Designing a minibinder against an archaeal PPC domain

A methionine near the C-terminus of the target, an archaeal PPC domain-containing protein, is surrounded by side chains from a loop and two helices of our 63-residue starting binder. Next to this patch, the binder's N-terminal strand pairs with the first strand of the target. The structures and binding effects described here all come from prediction, and none has been measured.

Target: MSTNYTVILDDNEDIFSALETFAKENEITYGMIISAKGAIKHFDIISHGQRGTVEKINYKREFEVNALSGKIDVKDGGIRIKMNALVSSSGFTPITGELLNGKVAGSLQIVIRKVDMKKMIEA

Starting binder: MRYASKEPPYTKEEVAFAILILISQKGSMSPEIFRRRLERLKRLYEAAPNASFPFDPDDFLNN

Modelled complex:
């Protein structure tokens, strides 16, 4: 069996720090970020520019999170979390790209799936 | 931060990935162990549901 978690982060929590703590507490060595509902602020996102350039853009204001996906694994002895987000706000075209950091605005609810591949194979 | 959990079955996609990992490990195990694990994973695959994405994140709060 796998384990699905619904994780609720509070206002101003650092998203990556909170998820790293969560992954350590639950011994997640292979996991997937499935979805999220809520908002974020003070974040950097990597997007592709008009001429195919990769740009890091900082946003200080609040954006609604319409989609969040990603992976949690172990690299170099530490937890690695990589996420892609689709976010929106009034007056902006929806933004998609790799989320590098950020804080919760109000509340953020994240669904995370833990899959123990070794246990599945060796059972 | 707070959280809740459920333990749903493995999906077909997850079992398929486990089969690929097992195949990559074939050279590091005896043929008998490999065959037993592969046969078990094939049965698990047949029984496993397809993934339904995205999950409703409120399932734990409403249950």
């Amino acid at each position: 069996m796998s384990t699905n978690y619904t994780v609720i982060l509070d206002d101003n929590e650092d998203i990556f720090s909170a998820l790293e703590t969560f992954a350590k507490e639950n011994e997640i060595t292979y996991g997937m970020i499935i979805s999220a509902k809520g908002a974020i602020k003070h974040f950097d996102i990597i997007s592709h520019g008009q001429r195919g350039t990769v740009e890091k853009i900082n946003y200080k204001r609040e954006f609604e999170v319409n989609a969040l996906s990603g992976k949690i694994d172990v690299k170099d002895g530490g937890i690695r979390i990589k996420m892609n987000a689709l976010v929106s706000s009034s007056g902006f075209t929806p933004i998609t790209g790799e989320l590098l950091n950020g804080k919760v605005a109000g509340s953020l609810q994240i669904v995370i799936r833990k899959v123990d591949m070794k246990k599945m194979i060796e059972a | 931060m707070r959280y809740a959990s459920k333990e749903p079955p493995y999906t077909k996609e997850e079992v398929a990935f486990a089969i690929l990992i097992l195949i990559s490990q074939k050279g590091s195990m005896s043929p008998e162990i490999f065959r037993r694990r592969l046969e078990r994973l094939k049965r698990l695959y047949e029984a496993a549901p397809n993934a339904s994405f995205p999950f409703d994140p409120d399932d734990f709060l409403n249950n």

That methionine is the target's M120, and it shares a short helix with M117 and I121. Each design makes one mutation in the parent sequence, meaning the best binder so far, and is compared with it.

I21Y, in the binder's first helix, is expected to reduce affinity. The isoleucine rests against the target's M117 and I121, whereas the tyrosine variant cannot be placed on the target with confidence. A long aromatic side chain may be too much for this spot, though the uncertain structure leaves that a guess.

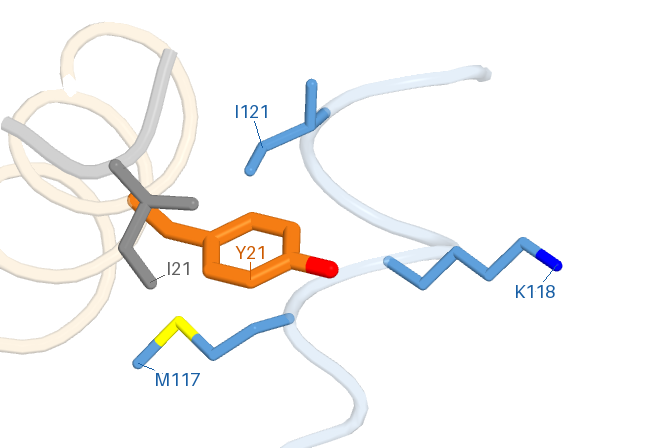
I21Y laid onto the parent's pose near target M117, K118 and I121, with the old side chain gray, the new one orange and target residues blue. Here and below, any dashes link polar atoms that lie close in one sampled model; a bond that most other predictions lack is treated as absent in the text.

F17Y, one turn earlier in that helix, leaves computed binding about level. Either ring lies against the target's Y30 and M117, so the added hydroxyl seems to be tolerated without contributing anything. The parent stays the same.

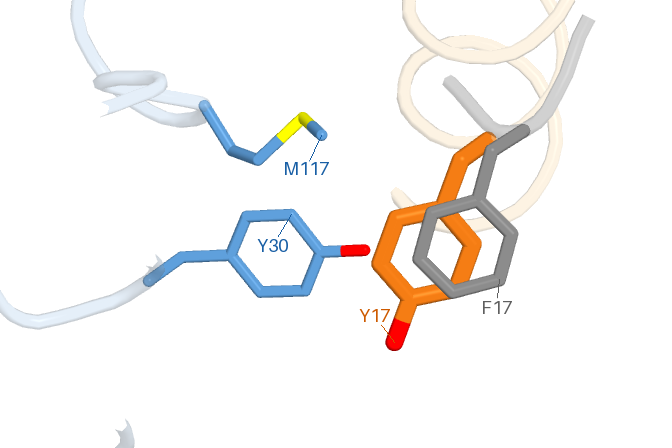
F17Y with target Y30 and M117.

With K42L, in the second helix, computed binding goes up. Neither lysine nor leucine keeps a steady contact with the target, so the effect is probably indirect, perhaps through firmer packing within the binder. Elsewhere, binder M1 picks up target T21 and binder F60 picks up target K71, while binder F17 leaves target Y30. This design becomes the parent sequence.

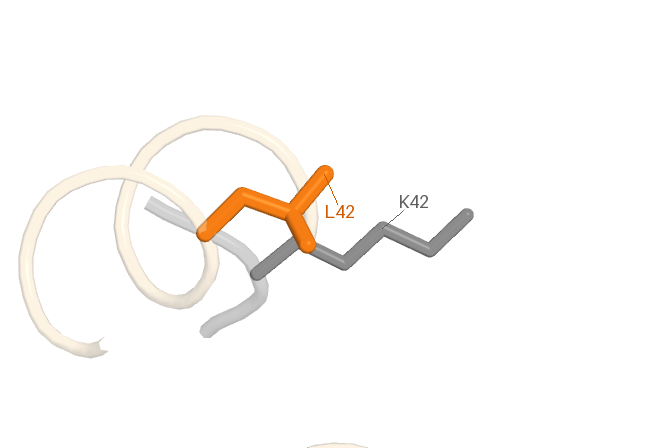
K42L, with no target residue close enough to draw.

E7K, in the binder's strand, makes no appreciable predicted difference. The glutamate only grazes the target's first three residues, and the lysine adds a hydrogen bond to target T3. That gain may be offset by two lost contacts, binder F55 with target M32 and binder F60 with target K71. The charge reversal is not kept.

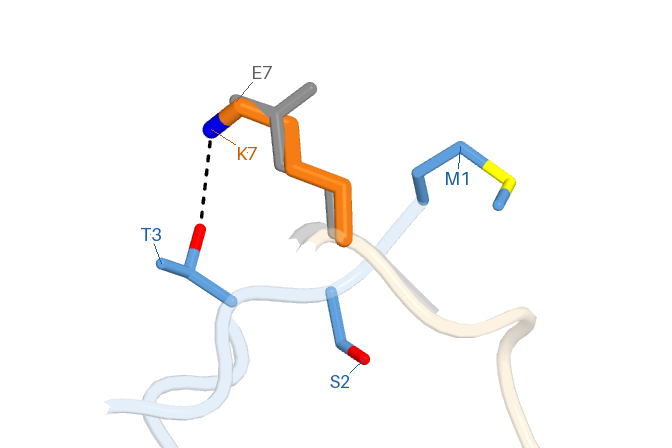
E7K with target M1, S2 and T3.

For R37L, in the second helix, the predicted effect is negative. The arginine lies along the target's I121 and E122, while leucine hardly reaches I121 and misses E122. Binder Y10 and F60 also lose their contacts with target V115 and K71. Arginine probably suits this spot because its long chain can cover a hydrophobic residue and bring a positive charge toward an acidic one.

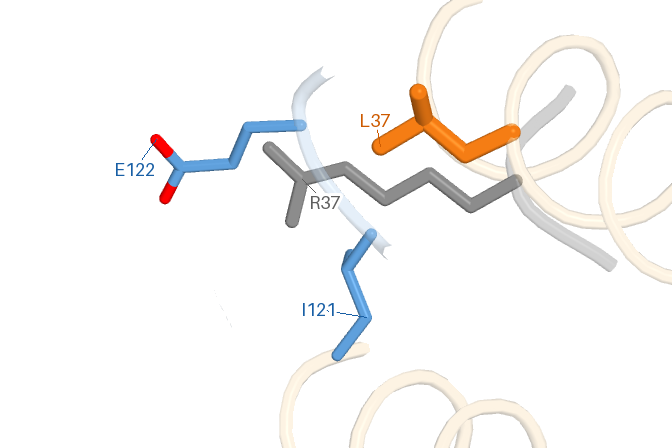
R37L with target I121 and E122.

F53D, in a loop after the second helix, makes the modelled interface deteriorate. In the parent, the phenylalanine sits against the target's M32, I34 and R113, and aspartate holds on to none of them. Far along the chain, binder M1 and Y3 lose hydrogen bonds to target E13 and E25. A small charged group is likely a poor match for this largely hydrophobic surface.

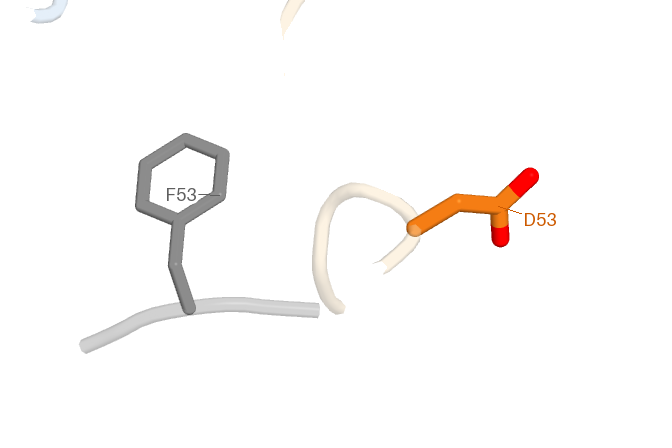
F53D with the old binder laid onto the new pose and no target residue close enough to draw.

E7M is expected to reduce affinity sharply. The methionine does settle against the target's M1, but the binder's own M1 loses target E13 and T21, and binder Y3 loses its hydrogen bond to target E25. Since glutamate and lysine fare alike here, the position may prefer a charged side chain of either sign. One new hydrophobic contact can evidently come with losses along the rest of the strand.

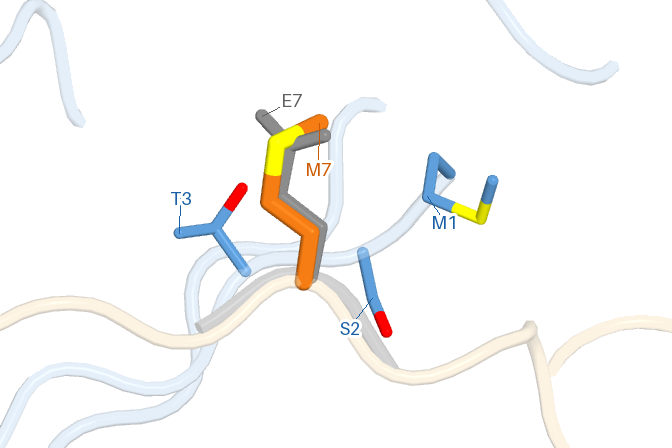
E7M with target M1, S2 and T3.

With P9E, in the loop just after the strand, computed binding goes down steeply. Both residues make the same backbone hydrogen bond to the target's R113, so the contacts do not explain the drop. Proline restricts the backbone, and it may hold this loop in a shape suited to the target.

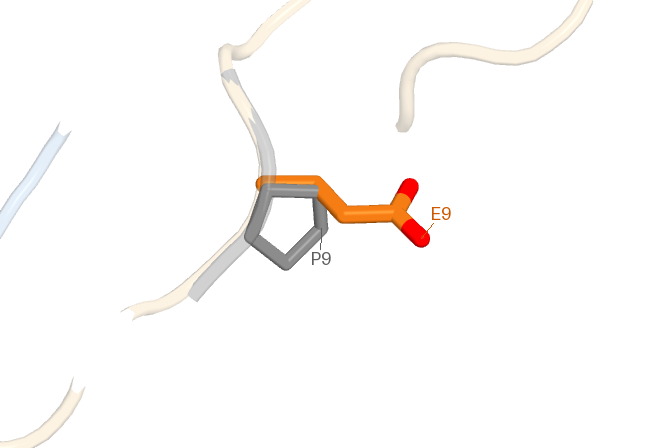
P9E, with no target residue close enough to draw.

F53E has a negative predicted effect. Like aspartate, glutamate gives up the ring's contacts with target M32, I34 and R113 and finds no lasting replacement. Binder M1 and F60 also come away from target T21 and K71. Even with an arginine nearby, neither acid forms a salt bridge, which suggests that this patch calls for hydrophobic bulk.

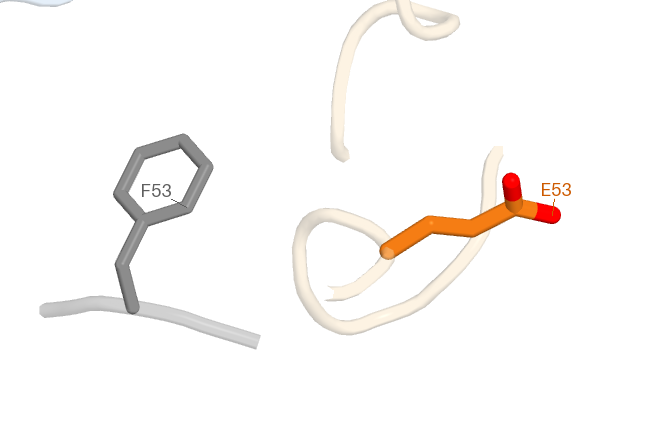
F53E with the old binder laid onto the new pose and no target residue close enough to draw.

Y10F, in the loop before the first helix, is expected to reduce affinity. The ring still touches the target's M1, S2, V115 and M120, but the hydrogen bond to the backbone of target M1 goes with the hydroxyl. Binder F60 loses target K71 too, although that also happens in the neutral E7K. The hydrogen bond is therefore the likelier cause.

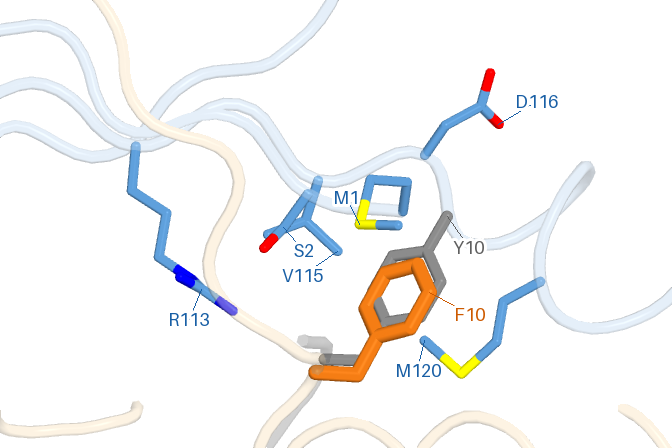
Y10F with target M1, S2, R113, V115, D116 and M120.

R37S makes the modelled interface deteriorate badly. Serine loses target E122 and only brushes I121, and the contact between binder F60 and target K71 disappears again. The order of arginine, then leucine, then serine fits the idea that this position needs length and some hydrocarbon surface to reach the end of the target's helix.

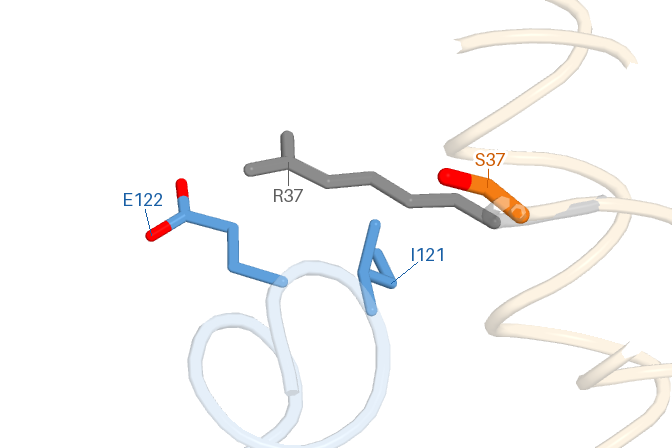
R37S with target I121 and E122.

For F55A, in the same loop as F53, computed binding goes down. The ring's contact with target M32 gives way to a backbone hydrogen bond with target S35. The binder's tail finds new partners, including a salt bridge from its D58 to target K37, but binder M1 loses target E13, A18 and T21. Removing the ring seems to rearrange the interface at a net cost.

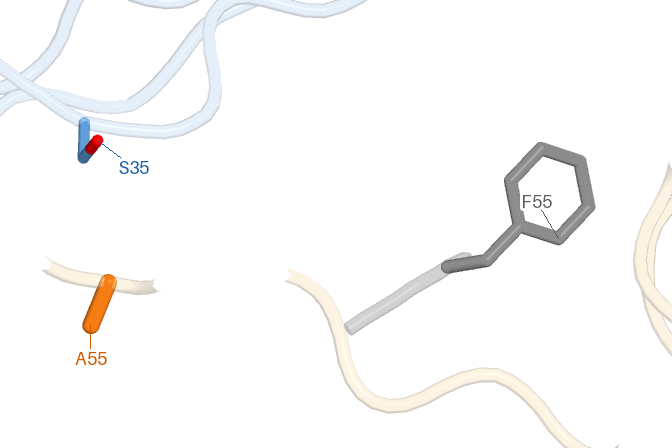
F55A near target S35, with the old binder laid onto the new pose.

E14S, in the first helix, has a strongly negative predicted effect. The glutamate forms a salt bridge with the target's R113 and leans against V115, and with serine there is no longer a reliable bound structure. Serine is short and uncharged, so the missing salt bridge is a plausible reason, though the new contacts cannot be inspected with confidence.

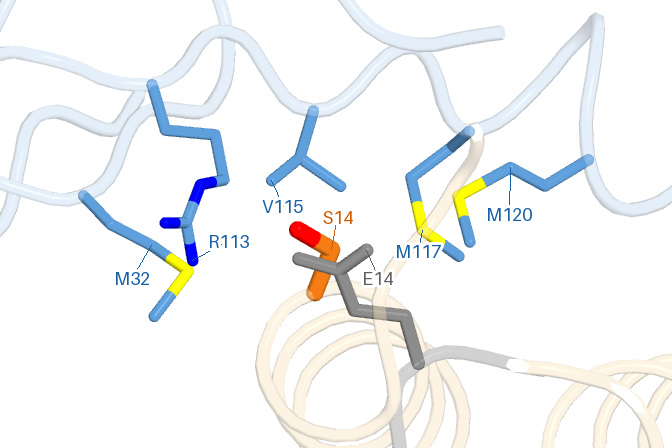
E14S with target M32, R113, V115, M117 and M120.

F55S is expected to reduce affinity. Serine leaves target M32 and makes only glancing contact with S35. Binder P57 gains target A36 and Q109 and binder F17 regains target Y30, but binder M1 loses target A18 and T21 and binder Y3 loses its bond to target E25. As with alanine, a small residue here coincides with a looser hold at the binder's N-terminus.

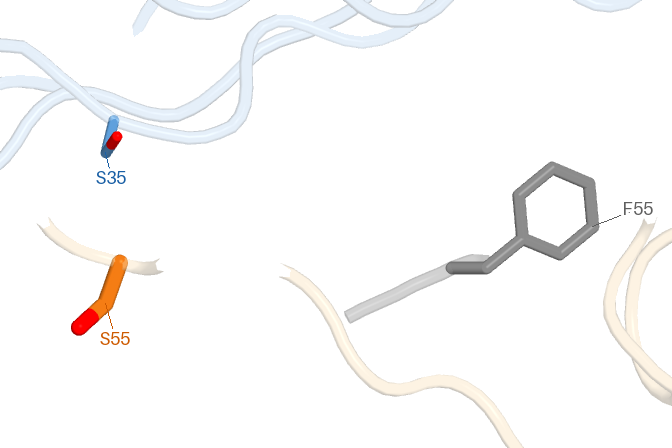
F55S near target S35, with the old binder laid onto the new pose.

P8S, at the end of the binder's strand, is expected to enhance affinity. Serine keeps the backbone pairing with target S2 and trades the proline's contacts with target T3 and N4 for a hydrogen bond to R113. Binder E14 now makes a hydrogen bond to target S2, and binder F17 returns to target Y30. A small hydroxyl-bearing residue appears to knit together the polar groups at this junction. The parent sequence now carries K42L/P8S.

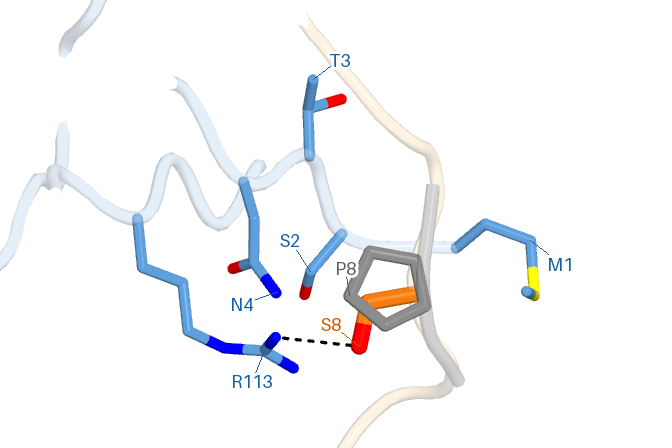
P8S with target M1, S2, T3, N4 and R113.

With V15W, in the first helix, the modelled interface deteriorates. Tryptophan touches the target's M120 just as valine does, but binder L41 loses M120, binder A18 loses target I121, and binder E14 loses its bond to target S2. New hydrogen bonds from the binder's strand to target N4 do not make up for this. The large ring probably crowds its neighbors away from the target's helix.

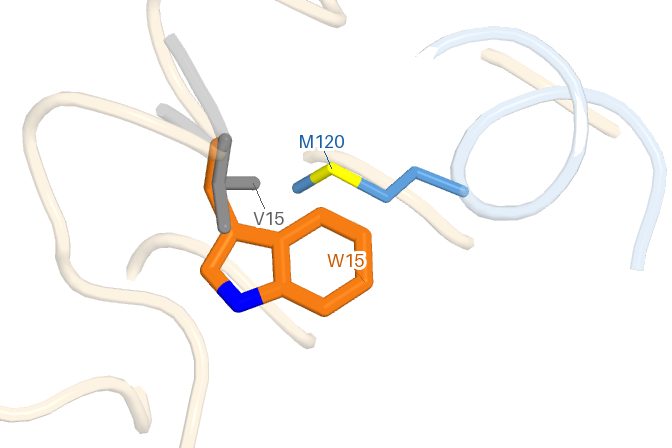
V15W with target M120.

F55L leaves computed binding essentially unchanged, and is not carried forward. Leucine, like alanine, swaps the contact with target M32 for a backbone hydrogen bond to S35. Binder S8 gains target N4 and binder P57 gains target K37 and Q109, while the salt bridge from binder R2 to target D10 is lost. Although the parent differs from that of F55A and F55S, the comparison suggests that hydrophobic bulk matters more here than the M32 contact itself.

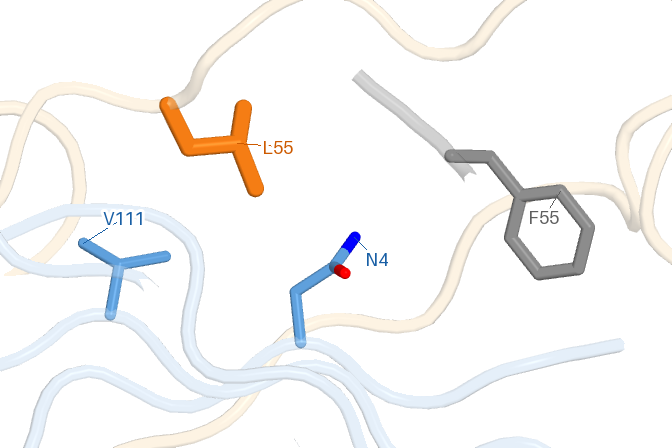
F55L near target N4 and V111, with the old binder laid onto the new pose.

The best design overall is K42L/P8S. Its interface is modelled with confidence, and its predicted binding is far better than that of the starting binder.

Final binder: MRYASKESPYTKEEVAFAILILISQKGSMSPEIFRRRLERLLRLYEAAPNASFPFDPDDFLNN

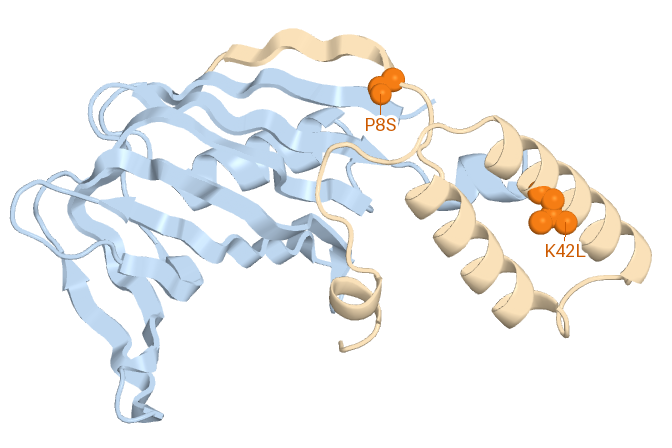
The final complex, with the target pale blue, the binder pale orange and the side chains that differ from the start as orange spheres.

For this target, the predictions favor a binder that pairs with the N-terminal strand and encloses M117, M120 and I121 with hydrophobic side chains of the right size. On the binder, that means compact V15 and I21, an aromatic ring at 17, and a long R37 reaching target I121 and E122. Around the target's R113 and N-terminus, they favor precise polar contacts: the salt bridge from binder E14, the hydroxyl of binder Y10 and a serine at position 8, with proline retained at 9. The binder's later loop does best with phenylalanine at 53, against target M32 and I34, and a large hydrophobic residue at 55. Leucine is preferred to lysine at 42, despite having no steady contact with the target.

The changes to avoid, by the same predictions, are large aromatics at binder positions 15 and 21, shorter side chains at 14 and 37, acids at 9 and 53, small residues at 55, and methionine in place of a charged residue at 7.